Designing a minibinder against a PTS EIIA type-2 domain

The site on this PTS EIIA type-2 domain-containing protein, from a Deltaproteobacteria bacterium, poses two chemical problems at once. An exposed strand edge offers backbone groups that need hydrogen-bond partners, while the surrounding helices present greasy side chains bordered by charged ones. Every structure and binding effect described here is inferred by computation, not observed in an experiment.

Target sequence: MRSSLPKNRGTLFQDLETRLNAHLNTNAPLAALLEEREQLASTAVGQGMAIPHPQTSGMLGLSDSVVAIGLPETPVEFEATDGQLVIAVFVLLSADATHHLQLLAQLTRLLRNLELTGFLHTQPTPDALLNAFRKKLDSAAL

Starting binder, 63 residues: MRRYRFRAPGGRGEFEATSLDDPDDPLYVFKPINSADLSPSERTAYLILFIFLFLLFLRRRRR

In silico complex, binder last:
């Protein structure tokens, strides 16, 4: 019961800044960038998922776009329209504006797919997952 | 620190996930490597598929 309190979003963003700057060898004010974008409109996409991202691409100086997935054990308040706390954050760090828009759109569509969302709640077997994944890869490769 | 790799069909690109170990707040960083032969749309599609499979593979079995 003690772990039922939601984690503060600012604390999450600060933790992300510290860890991602260290791993990516960058020195960006990522927490502020993520919070600034979040205040324009929540990046929560429902079903306990959010896609935090800076409003302006390229501020981290990355040569390619990066996605970081955080799975906090303590759910985080994102003021989602469905009222759910967030249990997974997909931080999108794009190298440029053109690829940012494409990646954000496709990631959003992926996360809003109820078939995929249902899969995350069911603990499917690895064989079932590989079969479904193979079919999608064959279609994308065309 | 653990690393996982995904190769796009046909060998035209590779992607890496790096686990930044914190058991209470796991963080996985996904990025393209050796993917210059892929168009931006293909990189996006494969990165998203890699993320999907990785999440399903890493679904926690904490008991």
């Amino acid at each position: 019961m003690r772990s039922s309190l939601p984690k503060n979003r600012g604390t999450l963003f600060q933790d992300l800044e510290t860890r991602l700057n260290a791993h990516l060898n960058t020195n960006a004010p990522l927490a502020a960038l993520l919070e600034e974008r979040e205040q324009l409109a929540s990046t929560a996409v429902g079903q306990g998922m959010a896609i935090p991202h800076p409003q302006t691409s390229g501020m981290l100086g990355l040569s390619d776009s990066v996605v970081a997935i955080g799975l906090p054990e303590t759910p985080v308040e994102f003021e989602a329209t469905d009222g759910q706390l967030v249990i997974a954050v997909f931080v999108l760090l794009s190298a440029d504006a053109t690829h940012h828009l494409q990646l954000l759109a496709q990631l959003t569509r992926l996360l809003r797919n109820l078939e995929l969302t249902g899969f995350l709640h069911t603990q499917p077997t690895p064989d079932a997952l590989l079969n479904a994944f193979r079919k999608k890869l064959d279609s994308a490769a065309l | 620190m653990r690393r996982y790799r995904f190769r796009a069909p046909g060998g035209r690109g590779e992607f890496e996930a790096t686990s930044l170990d914190d058991p209470d707040d796991p963080l996985y960083v996904f990025k393209p490597i050796n993917s210059a032969d892929l168009s931006p749309s293909e990189r996006t599609a494969y990165l998203i598929l890699f993320i999907f499979l990785f999440l399903l593979f890493l679904r926690r079995r904490r008991r």

The binder pairs its third strand with the target's strand edge and lays its helix alongside. Each trial edits the best design so far, called the reference.

The first trial is Leu55Met, in the binder's helix, where leucine packs against target Ile69, Leu71 and Phe90. With this edit, the binder is predicted to bind about as strongly, and the reference stays. Methionine keeps only Phe90, but a flexible hydrophobic chain seems an adequate substitute.

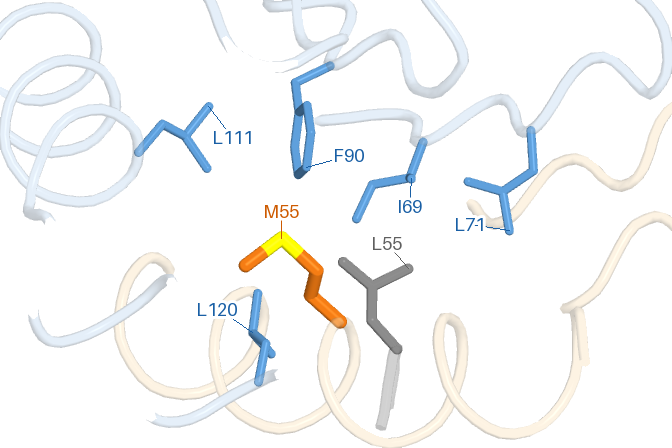
Leu55Met near target Ile69, Leu71 and Phe90, with the old side chain gray, the new one orange and target residues blue. Here and below, any dashes link polar atoms that lie close in one sampled model; the text follows the consensus of the predictions, so the two can differ.

Leu27Tyr edits the third strand, where leucine rests on target Leu16, Arg19 and Leu20. Per the model, it probably impairs recognition, and it is dropped. Tyrosine trades target Leu20 for Asp15 and Gly70, and binder Asp25 loses its backbone hydrogen bond to target Arg19. The ring may be too bulky here.

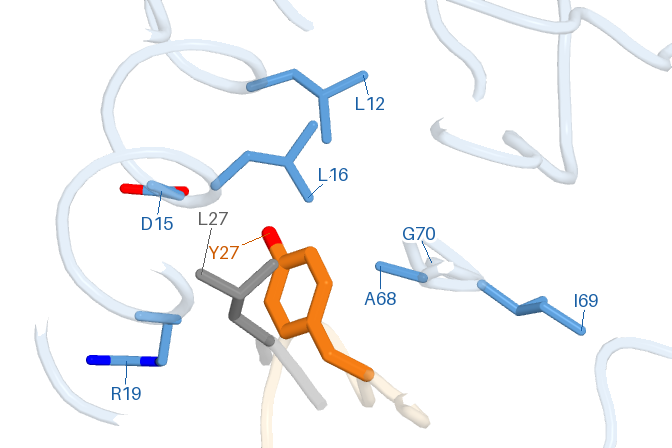
Leu27Tyr with target Asp15, Leu16, Arg19 and Gly70.

Lys31Leu replaces a lysine on the same strand that only grazes target Ser65 and Val66. Following this edit, predicted binding is weaker, so lysine stays. Leucine makes no more contact, but the binder shifts and its helix loses packing on target Phe90, Gln106 and Leu110. The local contacts do not explain why.

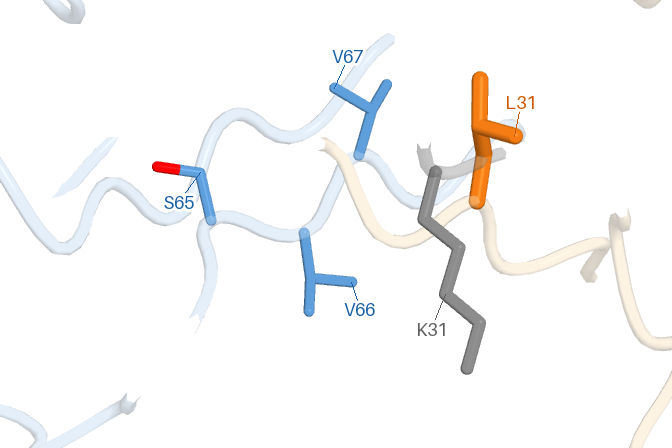
Lys31Leu beside target Ser65, Val66 and Val67.

Tyr46Ala removes a helix ring that has no lasting contact with the target. It probably leaves the binder binding less tightly, and is not kept. Alanine makes no steady contact either, yet the binder repositions, losing helix contacts with target Gln106, Leu110 and Phe133. Tyrosine may support the binder's own fold.

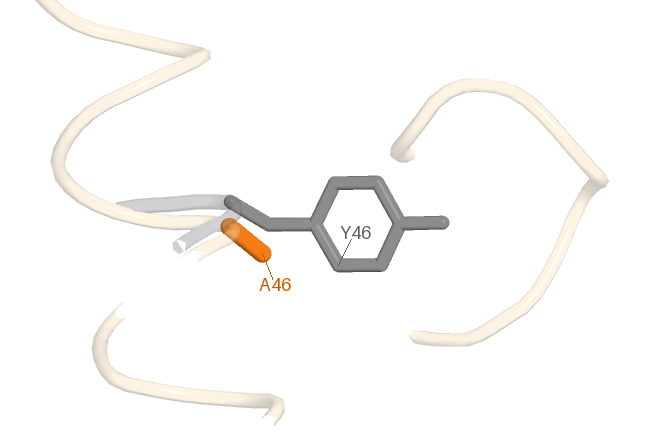
Tyr46Ala, with the old binder overlaid on the new pose and no target residue close enough to draw.

Tyr28Phe edits a strand residue that pairs, backbone to backbone, with target Ile69. The mutation roughly spares predicted affinity, and the reference is unchanged. Phenylalanine keeps the pairing and, in a shifted pose, packs on target Pro126, Leu129 and Leu130. Lost helix contacts may offset that gain.

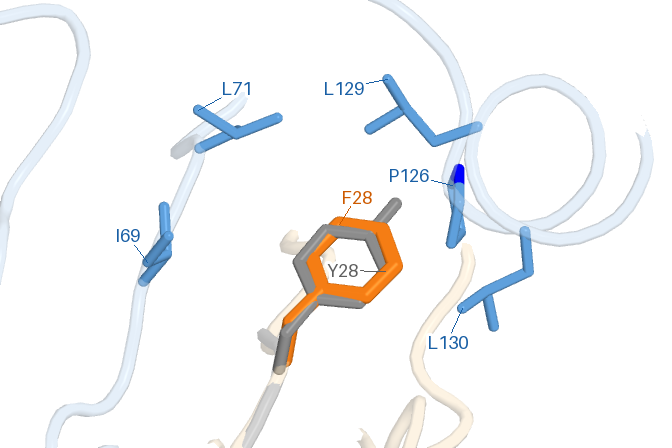
Tyr28Phe near target Ile69, Pro126, Leu129 and Leu130, with the old binder overlaid on the new pose.

Asp25Glu lengthens a loop residue that forms a salt bridge with target Lys7, hydrogen-bonds through its backbone to Arg19 and sits near the like-charged Asp15. So edited, the binder is expected to bind about as strongly, and aspartate stays. Glutamate preserves all this and adds target Pro72, suggesting that either acid serves.

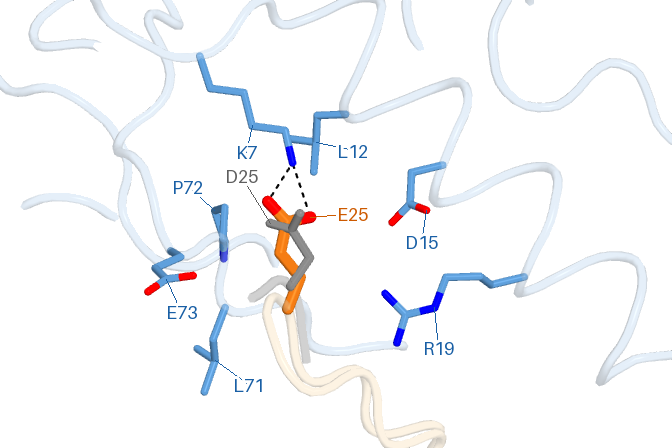
Asp25Glu among target Lys7, Asp15, Arg19 and Pro72.

Ala45His changes a helix residue that just brushes target Gln106. Per the model, it probably enhances recognition, and this design becomes the reference. Histidine has no steady target contact, but the binder resettles: its Tyr4 reaches target Leu130 and Arg134, and its Tyr28 reaches Pro126, while some helix contacts go. The benefit is presumably indirect.

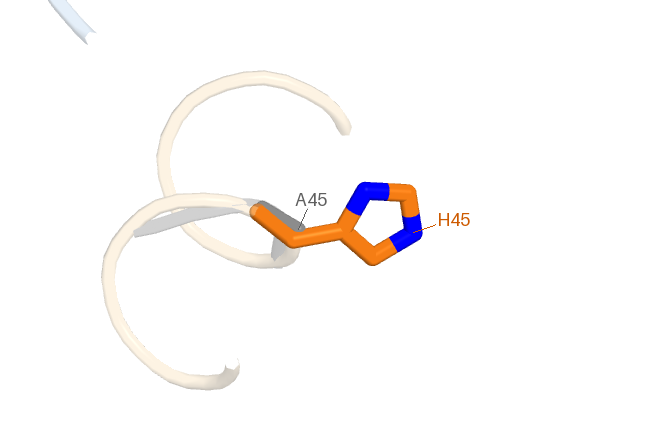
Ala45His, with the old binder overlaid on the new pose and no target residue within drawing range.

Tyr4Leu edits the first strand, where tyrosine now packs on target Leu130 and Arg134 and hydrogen-bonds to Asn131. Following this edit, modelled binding is stronger, and it is carried forward. Leucine packs instead on target Phe133 and Leu137. A snug hydrophobic fit may be worth more than an exposed hydrogen bond, for which water competes.

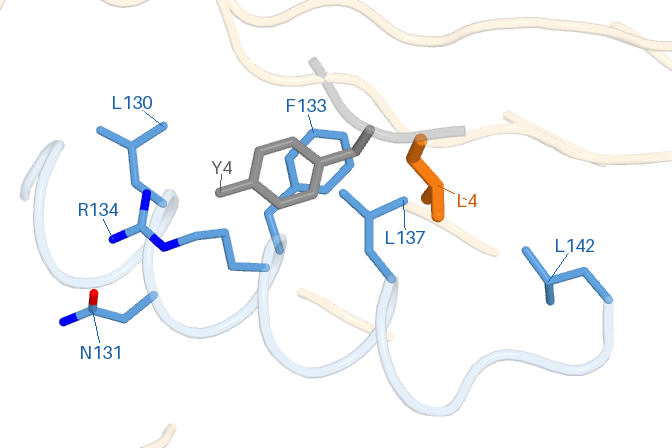
Tyr4Leu with target Leu130, Asn131, Phe133, Arg134 and Leu137.

Ile33Leu and Phe57Glu come together. Ile33, on the third strand, has no regular target contact, while Phe57, in the helix, touches target Ala132, Phe133 and Lys136. The pair probably leaves the binder binding more tightly, and both join the reference. Leu33 remains out of contact, and Glu57 keeps Ala132 and Lys136. Binder Phe6 now reaches target Phe133, and binder Met1 reaches Leu130 and Asn131. An acid plausibly suits the neighboring lysine, though no salt bridge is seen and neither edit can be credited alone.

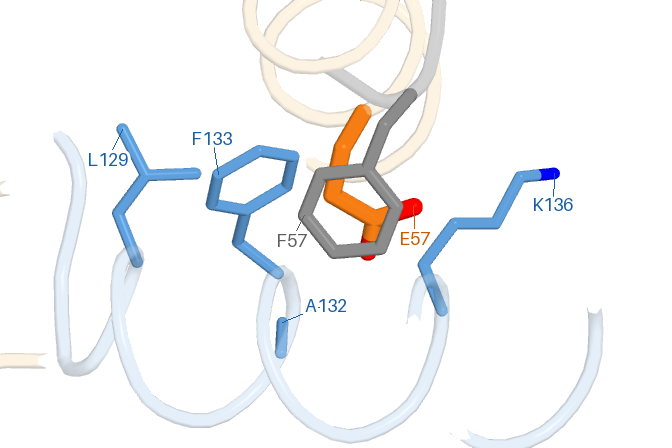
Phe57Glu beside target Ala132, Phe133 and Lys136.

Asp21Tyr replaces a loop residue at the fringe of target Arg19. The mutation compromises predicted affinity and is discarded. Tyrosine packs on target Pro126, but the contacts of binder Met1 with Leu130 and Asn131 disappear. Losing a negative charge near the arginine may also cost something.

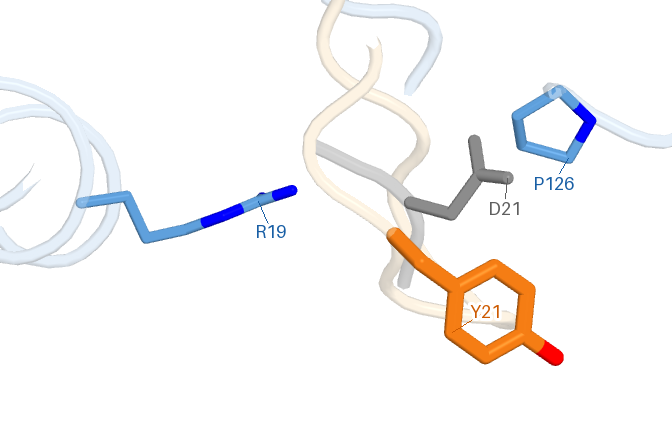
Asp21Tyr with target Arg19 and Pro126.

Ile51Phe enlarges a helix residue lying on target Val67 and Ile69. With this edit, the binder is predicted to bind less strongly, so isoleucine stays. The ring adds target Phe90 and Leu107, yet binder Leu27 loses target Ala68 and Met1 again lets go. The extra bulk may push the partners apart elsewhere.

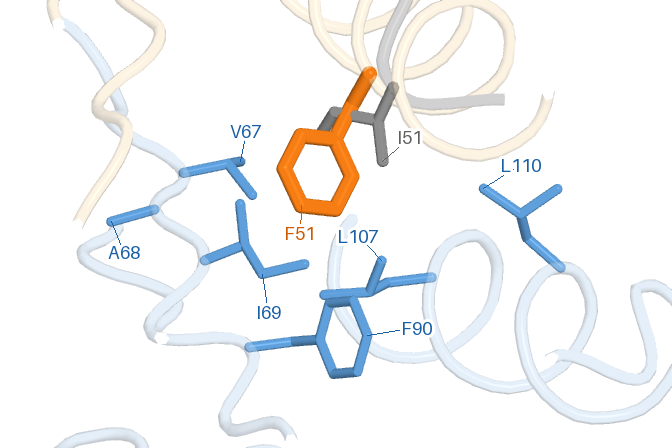
Ile51Phe among target Val67, Ile69, Phe90 and Leu107.

Leu53Phe and Phe54His alter neighbors in the helix. Leu53 skims target Phe133 and Leu137, while Phe54 packs on Ile69, Leu129 and Phe133. Per the model, the pair probably impairs recognition severely, and neither is kept. Phe53 meets target Lys136, and His54 leaves Ile69 and Leu129 for Lys136 and Leu137, keeping Phe133. A polar ring in a greasy patch is a likely cause, though the two effects cannot be separated.

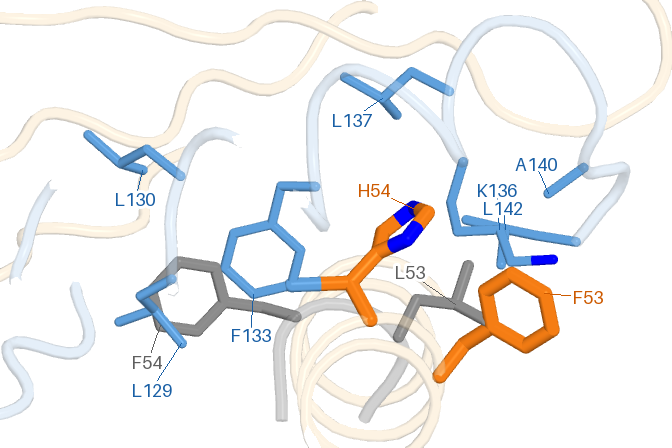
Leu53Phe and Phe54His near target Leu129, Phe133, Lys136 and Leu137.

Phe30Gly edits a strand residue that pairs with the backbone of target Val67 and packs on Ile69 and Phe133. Following this edit, predicted binding is far weaker, and the reference stands. The pairing survives, but the packing vanishes and the binder shifts. Glycine probably leaves a cavity and loosens the strand.

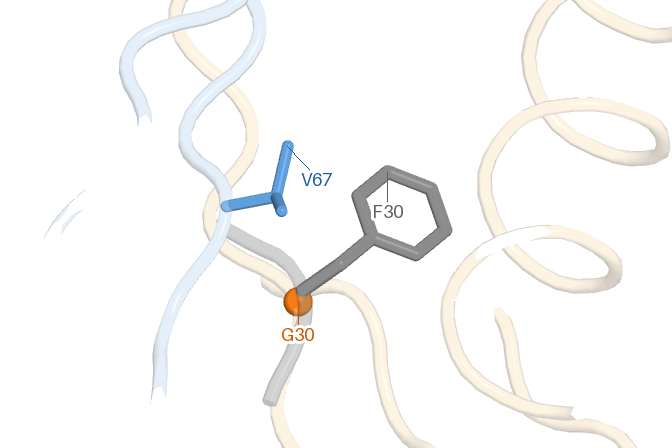
Phe30Gly with target Val67, the old binder overlaid on the new pose.

Leu58Lys changes a helix residue nestled among target Phe119, Pro124, Pro126 and Leu129. It probably leaves the binder binding less tightly, and is dropped. Lysine holds none of these contacts, presumably because its charge favors water over a nonpolar pocket.

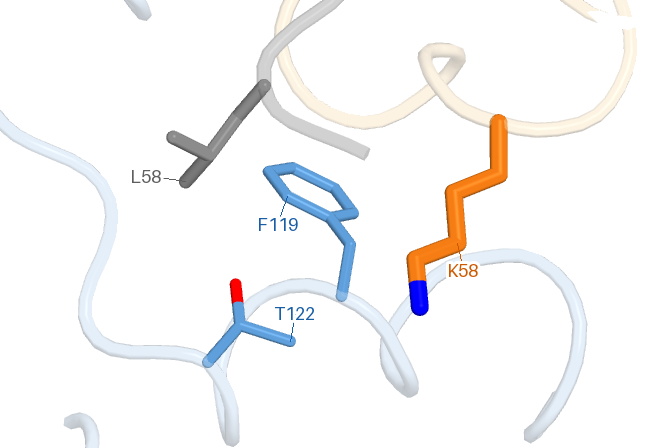
Leu58Lys near target Phe119 and Thr122, with the old binder overlaid on the new pose.

Leu27Tyr returns on the current reference, where leucine touches target Leu16, Arg19, Leu20 and Ala68. The mutation sharply compromises predicted affinity, so leucine remains. Tyrosine gives up target Leu20 and Ala68 for Leu12 and Gly70. In both backgrounds, the ring seems unable to sit where leucine does.

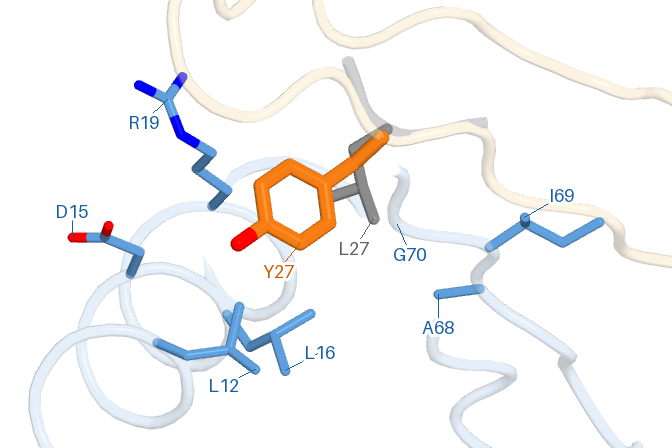
Leu27Tyr with target Leu12, Leu16, Arg19, Ala68 and Gly70.

Pro9Lys and Leu55Ile are made together. Pro9, in a loop, packs on target Leu142, and Leu55 now lies on target Phe90 and Leu116. So edited, the binder is expected to bind much less strongly, and both are discarded. Lys9 scarcely reaches Leu142, while Ile55 keeps both partners. Lost loop rigidity or isoleucine's poorer fit to a helix could be responsible.

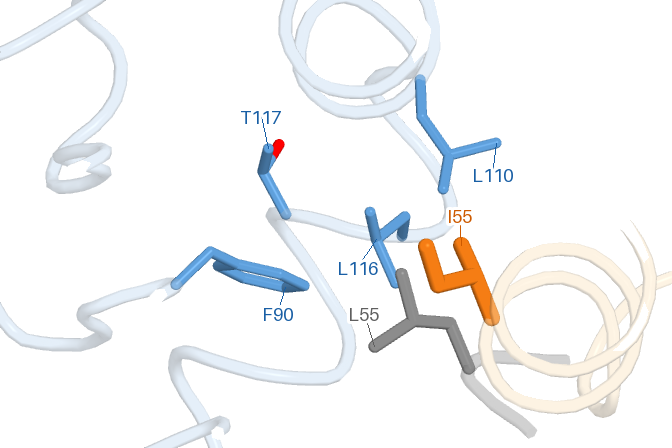
Leu55Ile beside target Phe90, Leu110 and Leu116.

Pro40Asn edits the start of the helix, where proline rests on target His99. Per the model, it probably impairs recognition, and proline stays. Asparagine keeps that contact, and binder Ser35 and Thr44 gain hydrogen bonds to the target, though Met1 again loses its hold. Proline may help by fixing where the helix begins.

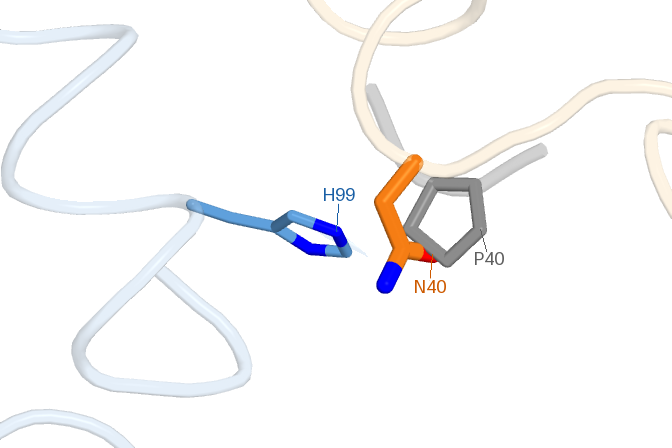
Pro40Asn next to target His99.

Glu16Arg and Leu58Ile come as a pair. Glu16, on the second strand, grazes target His23, and Leu58 fills the pocket of target Phe119, Pro124, Pro126 and Leu129. Following these edits, modelled binding is far weaker, and the reference is retained. Arg16 makes no steady contact, and Ile58 loses Pro126. Either the charge reversal or the altered branching could be the cause.

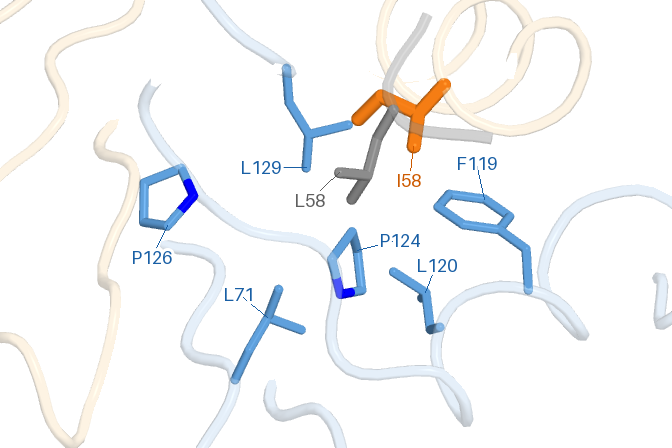
Leu58Ile among target Phe119, Pro124, Pro126 and Leu129.

The best design overall carries Tyr4Leu, Ile33Leu, Ala45His and Phe57Glu. It is predicted to bind far better than the start, with a confidently modelled interface.

Final binder: MRRLRFRAPGGRGEFEATSLDDPDDPLYVFKPLNSADLSPSERTHYLILFIFLFLLELRRRRR

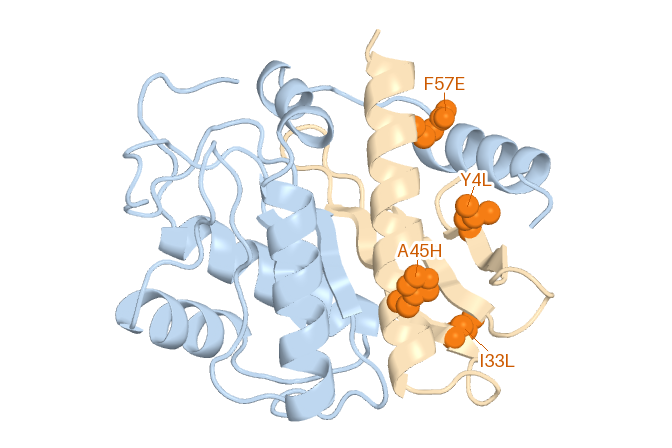
The final complex, with the target pale blue, the binder pale orange and side chains that differ from the start as orange spheres.

The predictions favor a binder that pairs its backbone with target Val67, Ile69 and Leu71, through binder positions 30, 28 and 26, and surrounds that pairing with well-fitted hydrophobic side chains. Binder Phe30 and Phe54 cover target Ile69 and Phe133, and Leu4 joins them on Phe133. Binder Leu27 suits the patch at target Leu16 and Leu20, Ile51 suits Val67 and Ile69, and Leu58 suits the pocket beside Phe119. Binder position 55 tolerates leucine or methionine against target Phe90.

At the rim, the predictions accept either acid at binder position 25, facing target Lys7, and are compatible with glutamate at 57, beside target Lys136. They favor keeping binder Asp21, Lys31, Pro40, His45 and Tyr46, despite their few direct contacts. They disfavor the aromatic rings tried at 27 and 51, lysine at 58 and removing the side chain at 30. On this surface, the fit of a side chain appears to matter more than how many neighbors it touches.